Interviewer: The target is the cyanovirin-N domain-containing protein from Aspergillus, and the binder is a nanobody.
Target sequence: MVSFKTILLTMIPVVMAQNKTVIGTTSEFRVCTVDASPIYSDTCISLNQTGSTQFNVAVGCRQYGNTACTGSYSTVGYRSGCYQNNRFFQSFGTISGSIYCYPS
Starting nanobody: QVQLQESGGGLVAAGGSLRLSCAASGNTSSIFIMGWYRQAPGKERELVASITSRGSTLYADSVKGRFTISRDNAKNTVYLAMASLKPEDTAVYYCAAISYASYYSSDDDEEEYDYWGQGTQVTVSS

This is the structural model for those sequences.
Amino acid sequence: MVSFKTILLTMIPVVMAQNKTVIGTTSEFRVCTVDASPIYSDTCISLNQTGSTQFNVAVGCRQYGNTACTGSYSTVGYRSGCYQNNRFFQSFGTISGSIYCYPS
Amino acid sequence: QVQLQESGGGLVAAGGSLRLSCAASGNTSSIFIMGWYRQAPGKERELVASITSRGSTLYADSVKGRFTISRDNAKNTVYLAMASLKPEDTAVYYCAAISYASYYSSDDDEEEYDYWGQGTQVTVSS
């Protein structure tokens, strides 16, 4: 009697490393719109040529006066809601910049 | 300096269609948003539709599904295609434009677009 070795084919589920989650959207308008672009946690969000940000969850953000999340920053918490982007850059005196945000 | 010239207004029956055009001339490279506002007699001027240089659009709720804004950046021209027109759409329609720096530095003053056309009358008869 011939013994067969069964090769166990394990289907390892494709676990996508999701260290970034959708936390909201941005719009080019100063009001939040339904056809806006998604933004993600734990990555630099360049806010050049954008007018508003909708956060769908509460977040803490580092805010920068440049579009690259480098150098000096301020830290601010935001509730879920719509915000005009110039709010993030007031202390830098710029009309564009970047944020680095994480759920809180 | 930017100059805005509207065209395409007129008299149209209810349920009809009309297409407005607004040509921009002068220092047009600074323009970020072009749009249409309207003012009916005895009413406040209101936003109808806006479009950015990248093609993002914003519509007033009262015109969604009936009006379409489009933009030809090569011609520096914005269009408003108006369909299913109602008597309530009767107004003077103004083209407006705003620069980048003005739009993103402004704190909610929607009335302070940098440039305004002279207006074109749209009249919708029942």
Every structure and every verdict on binding here is computed, judged from modelled complexes and how favorable their interfaces look, not measured. The first mutant has two changes: tryptophan in place of Ser56 and valine in place of Ala101. How does it fare?

Designer: Predicted affinity falls sharply, so the starting nanobody stays the working design. There, Ser56 hydrogen-bonds to the target's Glu28, while Ala101 only grazes the target's Ile95. With both changes, the model finds no placement it trusts. Tryptophan is far bulkier than serine and may not fit, but the pair can't be separated.

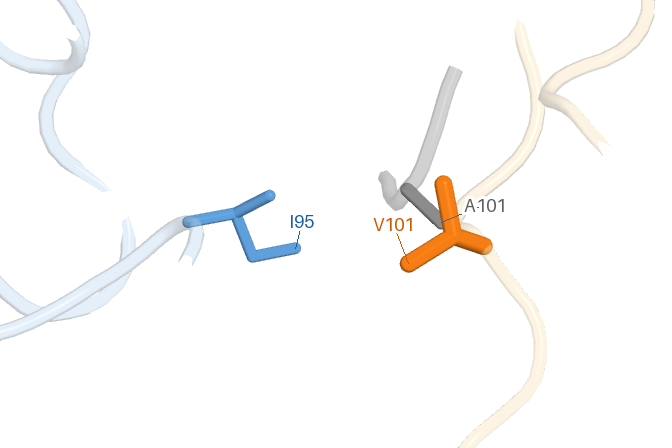
Valine in place of the binder's Ala101, laid onto the working design's pose near the target's Ile95; the old side chain is gray, the new one orange and the target's residues blue. The close-ups each come from a single predicted structure, whose polar contacts are dashed; only those that persist from model to model count as bonds in the text.

Interviewer: Next, leucine in place of Arg54 together with tyrosine in place of Ser105. What happens?

Designer: Predicted affinity drops a long way, and the working design is unchanged. Arg54 forms a salt bridge with the target's Glu28 and a hydrogen bond to its Gln49; Ser105 sits at the edge, near the target's Asn86 and Ile95. No reliable pose comes back for the mutant. Leucine has no charge to offer Glu28, a likely cost, though the tyrosine may share the blame.

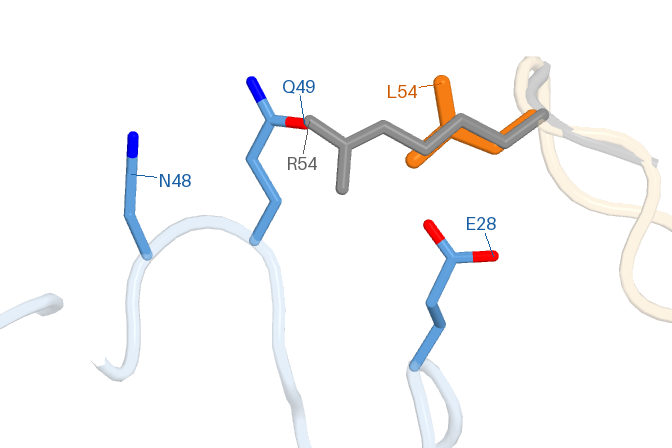
Leucine in place of the binder's Arg54, laid onto the working design's pose, with the target's Glu28, Asn48 and Gln49.

Interviewer: Now a single change, glutamate in place of Tyr103. Does it help?

Designer: No, predicted affinity falls steeply and the change is dropped. Tyr103 rests against the target's Phe29 and Arg30. Its backbone hydrogen-bonds to Arg30, and its side chain hydrogen-bonds to Arg30's backbone. The mutant has no dependable pose. Glutamate's charge could suit Arg30, so the loss of an aromatic ring beside Phe29 is the likelier problem.

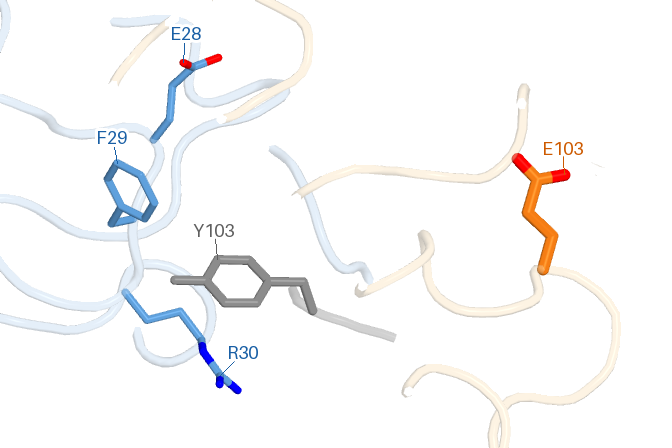
Glutamate in place of the binder's Tyr103, laid onto the working design's pose, with the target's Glu28, Phe29 and Arg30.

Interviewer: What about tyrosine in place of Phe32, still on the starting nanobody?

Designer: Predicted affinity falls, plainly but less severely, so Phe32 stays. Phe32 has only slight contact with the target's Glu28, and the new tyrosine hydrogen-bonds to it. Elsewhere, Ser56 now touches Glu28 and Tyr103 reaches the target's Thr50. In exchange, Arg54 loses its hydrogen bond to the target's Gln49, Tyr100 comes away from Gln49, and Tyr103 comes away from the target's Phe29. One new polar contact probably doesn't repay those losses.

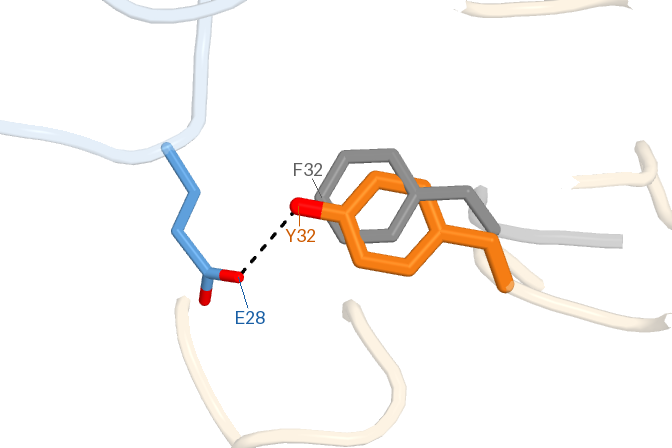
Tyrosine in place of the binder's Phe32, with the target's Glu28.

Interviewer: Back to position 103, this time with asparagine in place of Tyr103. Is an uncharged side chain any better?

Designer: It isn't: predicted affinity again falls sharply, and Tyr103 is kept. The same contacts with the target's Phe29 and Arg30 are at stake, and again the model can't settle on a pose. Asparagine is polar but small and has no ring, which fits the idea that the aromatic side chain matters here.

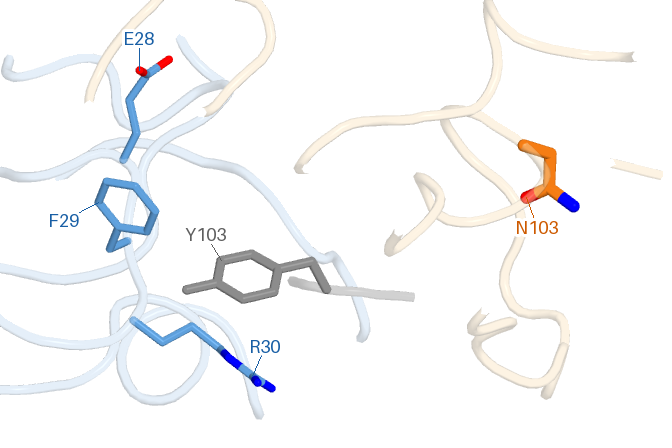
Asparagine in place of the binder's Tyr103, laid onto the working design's pose, with the target's Glu28, Phe29 and Arg30.

Interviewer: Then a double mutant: aspartate in place of Tyr103 and asparagine in place of Tyr104.

Designer: That brings a large fall in predicted affinity, and neither change is carried forward. Besides Tyr103's contacts, this mutant puts those of Tyr104 at risk. The Tyr104 side chain hydrogen-bonds to the backbone of the target's Glu28, Gln49 and Thr50, and lies against Gln49, Thr50, Gly51 and Ile95. No trustworthy pose emerges. Losing two large aromatic side chains at once is a plausible cause, but the mutant doesn't show what position 104 contributes.

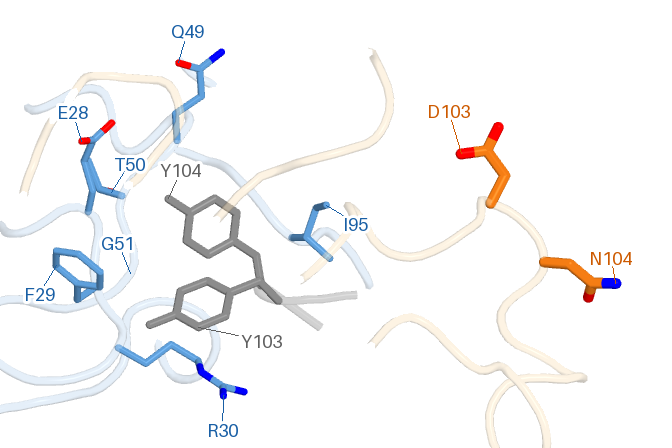
Aspartate in place of the binder's Tyr103 and asparagine in place of its Tyr104, laid onto the working design's pose, with the target's Glu28, Phe29, Arg30, Gln49, Thr50, Gly51 and Ile95.

Interviewer: Position 104 alone, then: isoleucine in place of Tyr104?

Designer: Predicted affinity rises, and this mutant becomes the working design. The tyrosine's side-chain hydrogen bonds are gone. Instead, Ile104 nestles against the target's Gly51, Asn85, Asn86, Phe89 and Ile95, and its backbone hydrogen-bonds to Asn86. Phe32 also gains contact with the target's Gln49, and Ser56 with its Phe29 and Asp35. A nonpolar side chain probably suits Ile95 and Phe89 well.

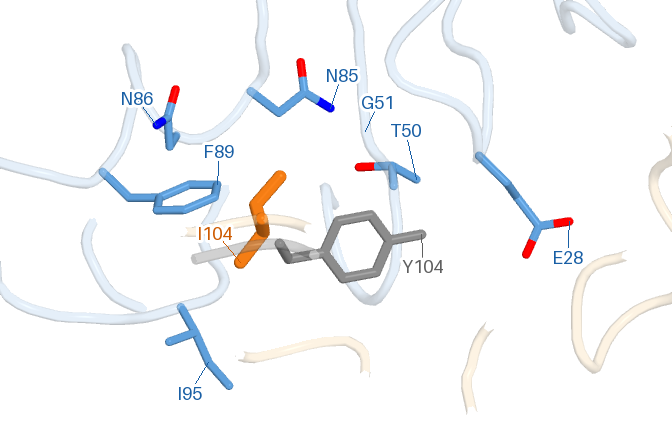
Isoleucine in place of the binder's Tyr104, with the target's Glu28, Thr50, Gly51, Asn85, Asn86, Phe89 and Ile95.

Interviewer: With Ile104 in place, what does tryptophan in place of Tyr100 do?

Designer: Predicted affinity falls heavily, so Tyr100 stays. In the working design it lies against the target's Gln49, Thr50 and Ile95, and its side chain hydrogen-bonds to the backbone of Thr50 and Ile95. The tryptophan mutant gets no confident placement. It keeps an aromatic ring but is bulkier, so fit may be the trouble; the contacts alone don't settle it.

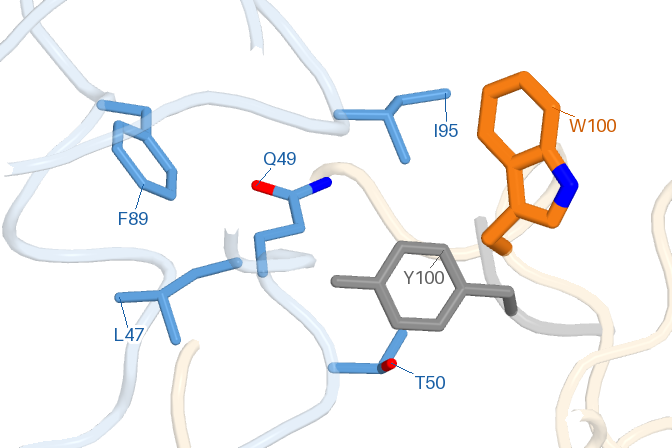
Tryptophan in place of the binder's Tyr100, with the target's Leu47, Gln49, Thr50, Phe89 and Ile95.

Interviewer: And aspartate in place of Ser50?

Designer: Predicted affinity plunges, and the serine is retained. Ser50 makes only marginal contact with the target's Phe29, yet the mutant yields no usable pose. A negative charge next to a nonpolar ring is a plausible cost, though so light a contact hardly accounts for the size of the drop.

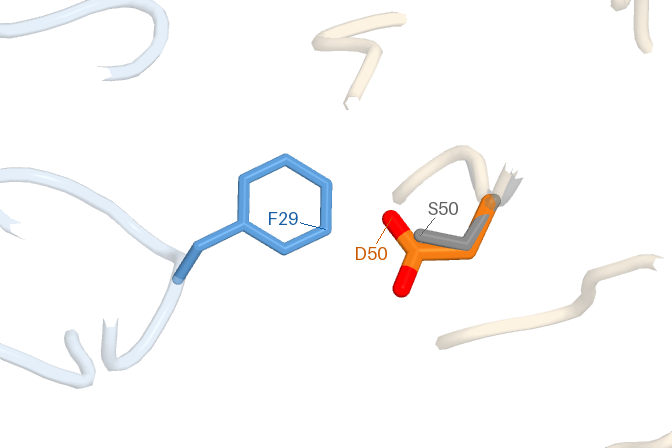
Aspartate in place of the binder's Ser50, laid onto the working design's pose, with the target's Phe29.

Interviewer: Asparagine in place of Tyr100?

Designer: Another large fall in predicted affinity, with Tyr100 kept. The tyrosine's contacts with the target's Gln49, Thr50 and Ile95 have no reliable replacement in the model. Asparagine can still hydrogen-bond, but it is smaller and has no ring to lay against that surface, which may be why.

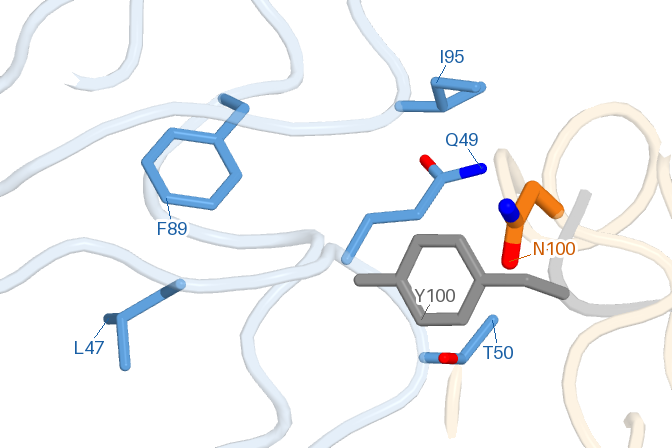
Asparagine in place of the binder's Tyr100, with the target's Leu47, Gln49, Thr50, Phe89 and Ile95.

Interviewer: Would a nonpolar side chain do there, say isoleucine in place of Tyr100?

Designer: It fares no better: predicted affinity falls far, and the working design holds. Again the pose is unreliable. Isoleucine could suit the target's Ile95, but it has neither an aromatic ring nor a polar group to replace the tyrosine's hydrogen bonds to the backbone of Thr50 and Ile95.

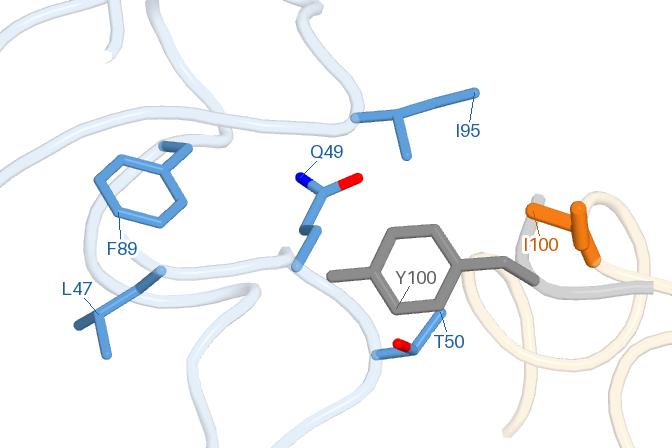
Isoleucine in place of the binder's Tyr100, with the target's Leu47, Gln49, Thr50, Phe89 and Ile95.

Interviewer: Now glutamate in place of Ser56.

Designer: Predicted affinity falls sharply, and Ser56 remains. Here a pose does appear, but it has shifted. Ser56 hydrogen-bonds to the target's Glu28 and touches its Phe29 and Asp35. Glu56 finds new hydrogen bonds, to the target's Ser27 and Thr33 and to the backbone of Glu28, and Thr57 gains one to Asp35. However, Phe32 and Tyr100 both lose contact with the target's Gln49, and Leu58 with its Val34. The new acid also sits close to Glu28 and Asp35, and that repulsion probably hurts.

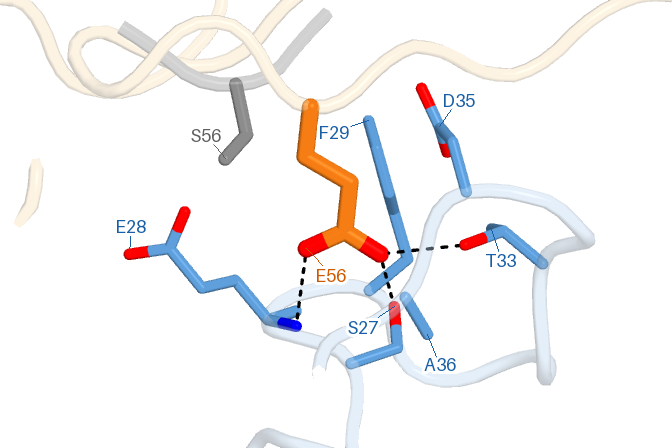
Glutamate in place of the binder's Ser56, with the target's Ser27, Glu28, Phe29, Thr33, Asp35 and Ala36.

Interviewer: Next, tryptophan in place of Tyr100 again, but paired with asparagine in place of Ser105.

Designer: This time predicted affinity rises, and both changes join the working design. Trp100 lies against the target's Gln49, Thr50, Gly51 and Ile95, and its side chain hydrogen-bonds to Ile95's backbone. Asn105 merely skims Ile95, and Ile104 gives up its contacts with the target's Asn85 and Phe89. Tryptophan's broad ring may cover more of this surface, but it fails without Asn105. The contacts don't show how the asparagine helps, and it hasn't been tried alone.

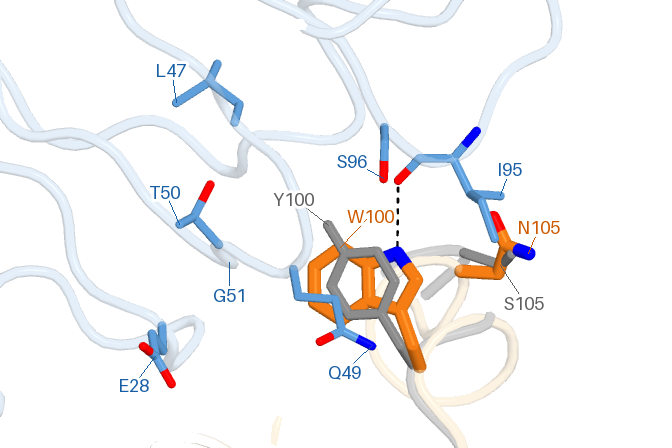
Tryptophan in place of the binder's Tyr100 and asparagine in place of its Ser105, with the target's Glu28, Leu47, Gln49, Thr50, Gly51, Ile95 and Ser96.

Interviewer: On that new background, valine in place of Ile104?

Designer: Predicted affinity drops steeply, so the isoleucine stays. Ile104 touches the target's Gly51, Asn86 and Ile95, with a backbone hydrogen bond to Asn86. The valine mutant has no pose to rely on. Valine is just as nonpolar but slightly smaller, so it may fill the space less well, though such a large fall is surprising for so small a change.

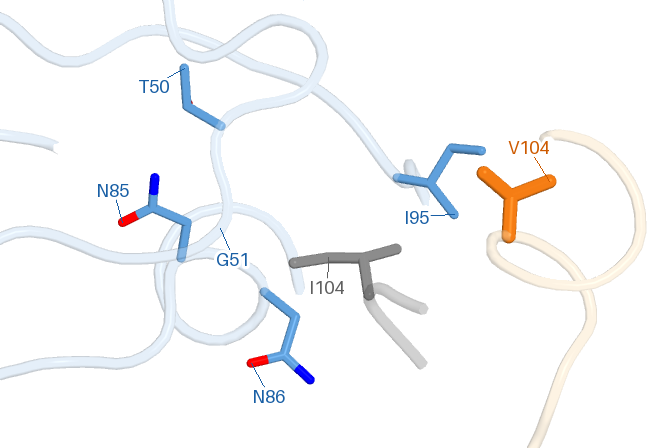
Valine in place of the binder's Ile104, laid onto the working design's pose, with the target's Thr50, Gly51, Asn85, Asn86 and Ile95.

Interviewer: Histidine in place of Trp100?

Designer: Predicted affinity falls a long way, and Trp100 is kept. Its contacts with the target's Gln49, Thr50, Gly51 and Ile95 aren't reliably rebuilt. Histidine is aromatic, but smaller and more polar than tryptophan, so it probably covers this patch poorly.

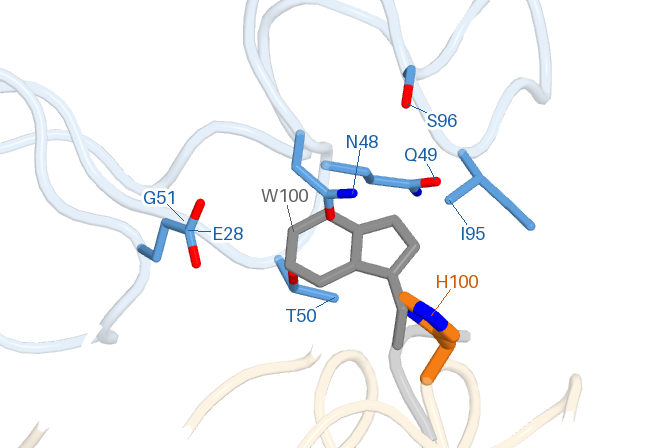
Histidine in place of the binder's Trp100, with the target's Glu28, Asn48, Gln49, Thr50, Gly51, Ile95 and Ser96.

Interviewer: The target has an acid near position 32, so what about arginine in place of Phe32?

Designer: Predicted affinity still falls sharply, and the phenylalanine stays. Phe32 now rests against the target's Glu28 and Gln49, and the arginine mutant has no convincing pose. Opposite charge should favor Glu28, so losing the nonpolar ring may matter more.

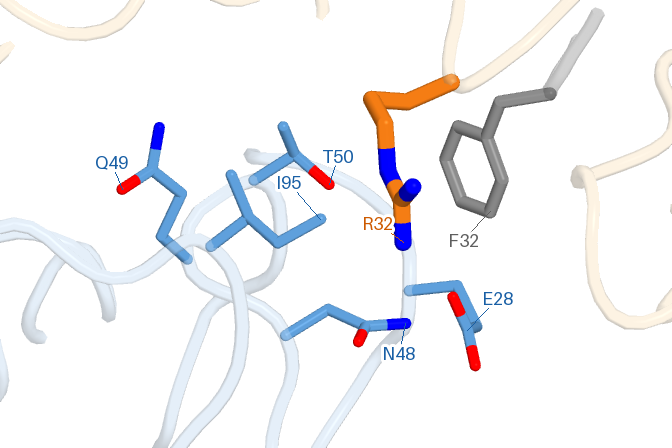
Arginine in place of the binder's Phe32, with the target's Glu28, Asn48, Gln49, Thr50 and Ile95.

Interviewer: Then two acids together: glutamate in place of Ile33 and glutamate in place of Ser50.

Designer: Predicted affinity collapses, and neither is adopted. Ile33 lies against the target's Phe29, with Ser50 at the margin of the same residue. The model can't place the mutant with confidence. Charged groups are likely a poor match for that ring; how much each change costs is unclear.

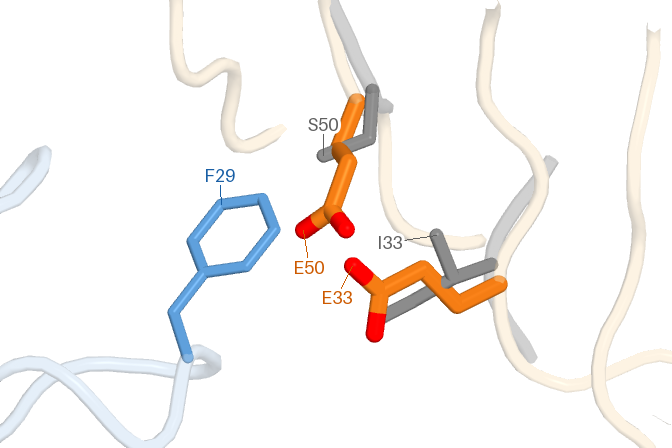
Glutamate in place of the binder's Ile33 and of its Ser50, laid onto the working design's pose, with the target's Phe29.

Interviewer: And with positive charge: arginine in place of Ser50 plus lysine in place of Leu58?

Designer: The result is a similarly large fall in predicted affinity, leaving the working design as it is. Leu58 touches the target's Phe29 and Val34, both nonpolar, and the mutant has no sound pose. Lysine's charge probably suits them less than leucine does, but the arginine could be responsible too.

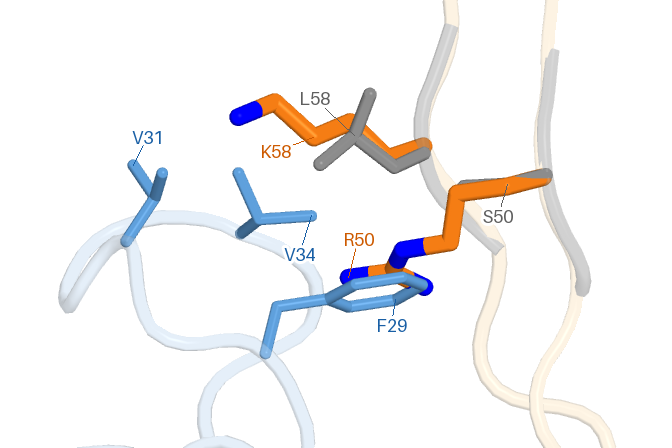
Lysine in place of the binder's Leu58 and arginine in place of its Ser50, laid onto the working design's pose, with the target's Phe29, Val31 and Val34.

Interviewer: Now glycine in place of Ser106 with leucine in place of Asp108.

Designer: Predicted affinity falls sharply, and both changes are rejected. Ser106 hydrogen-bonds to the target's Arg30 through its backbone, and Asp108 lies just within reach of Arg30. No firm pose survives. Leucine removes a negative charge near Arg30, which may count, but glycine's part can't be separated out.

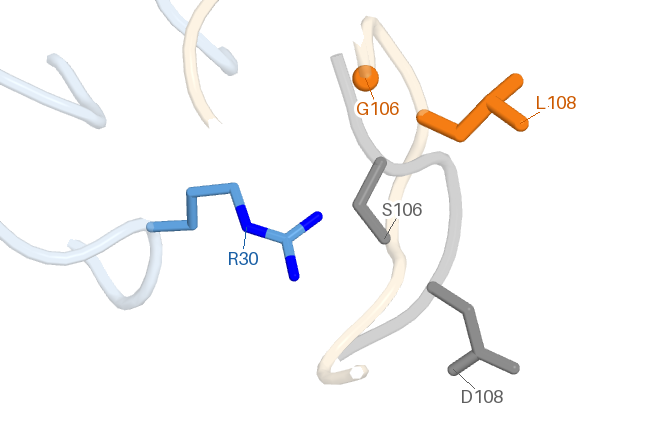
Leucine in place of the binder's Asp108 and glycine in place of its Ser106, laid onto the working design's pose, with the target's Arg30.

Interviewer: So which design ends up best?

Designer: The one with Trp100, Ile104 and Asn105, whose predicted affinity is far above the starting nanobody's.
Final design: QVQLQESGGGLVAAGGSLRLSCAASGNTSSIFIMGWYRQAPGKERELVASITSRGSTLYADSVKGRFTISRDNAKNTVYLAMASLKPEDTAVYYCAAISWASYINSDDDEEEYDYWGQGTQVTVSS

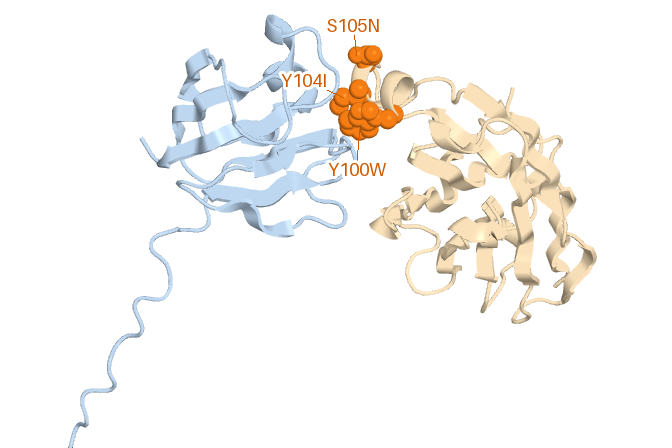
The whole final complex, with the target pale blue, the binder pale orange and the side chains that differ from the start shown as orange spheres.

Interviewer: What does this target want from a binder?

Designer: The predictions favor a large aromatic side chain at position 100, against the target's Gln49, Thr50, Gly51 and Ile95. Tyrosine serves in the earlier backgrounds, and tryptophan does better only alongside Asn105. Position 104 favors isoleucine: tyrosine ranks lower, and even valine fails. Position 103 favors tyrosine, beside the target's Phe29 and Arg30, and position 32 favors phenylalanine.

Around Phe29 and Val34, the predictions favor keeping Ile33 and Leu58 nonpolar and Ser50 uncharged. Only the aspartate at 50 is tested alone, so the lessons for 33 and 58 are tentative. Near the target's Glu28 and Asp35, a small polar serine at 56 looks best, and adding an acid there is best avoided. Arg54 looks valuable for its salt bridge with Glu28, but its replacement is tried only with a second change. The same doubt covers Ser106 and Asp108, near Arg30.

The broader lesson is that a new hydrogen bond doesn't guarantee a gain. Tyr32 and Glu56 both make one, and both lose predicted affinity as contacts elsewhere give way.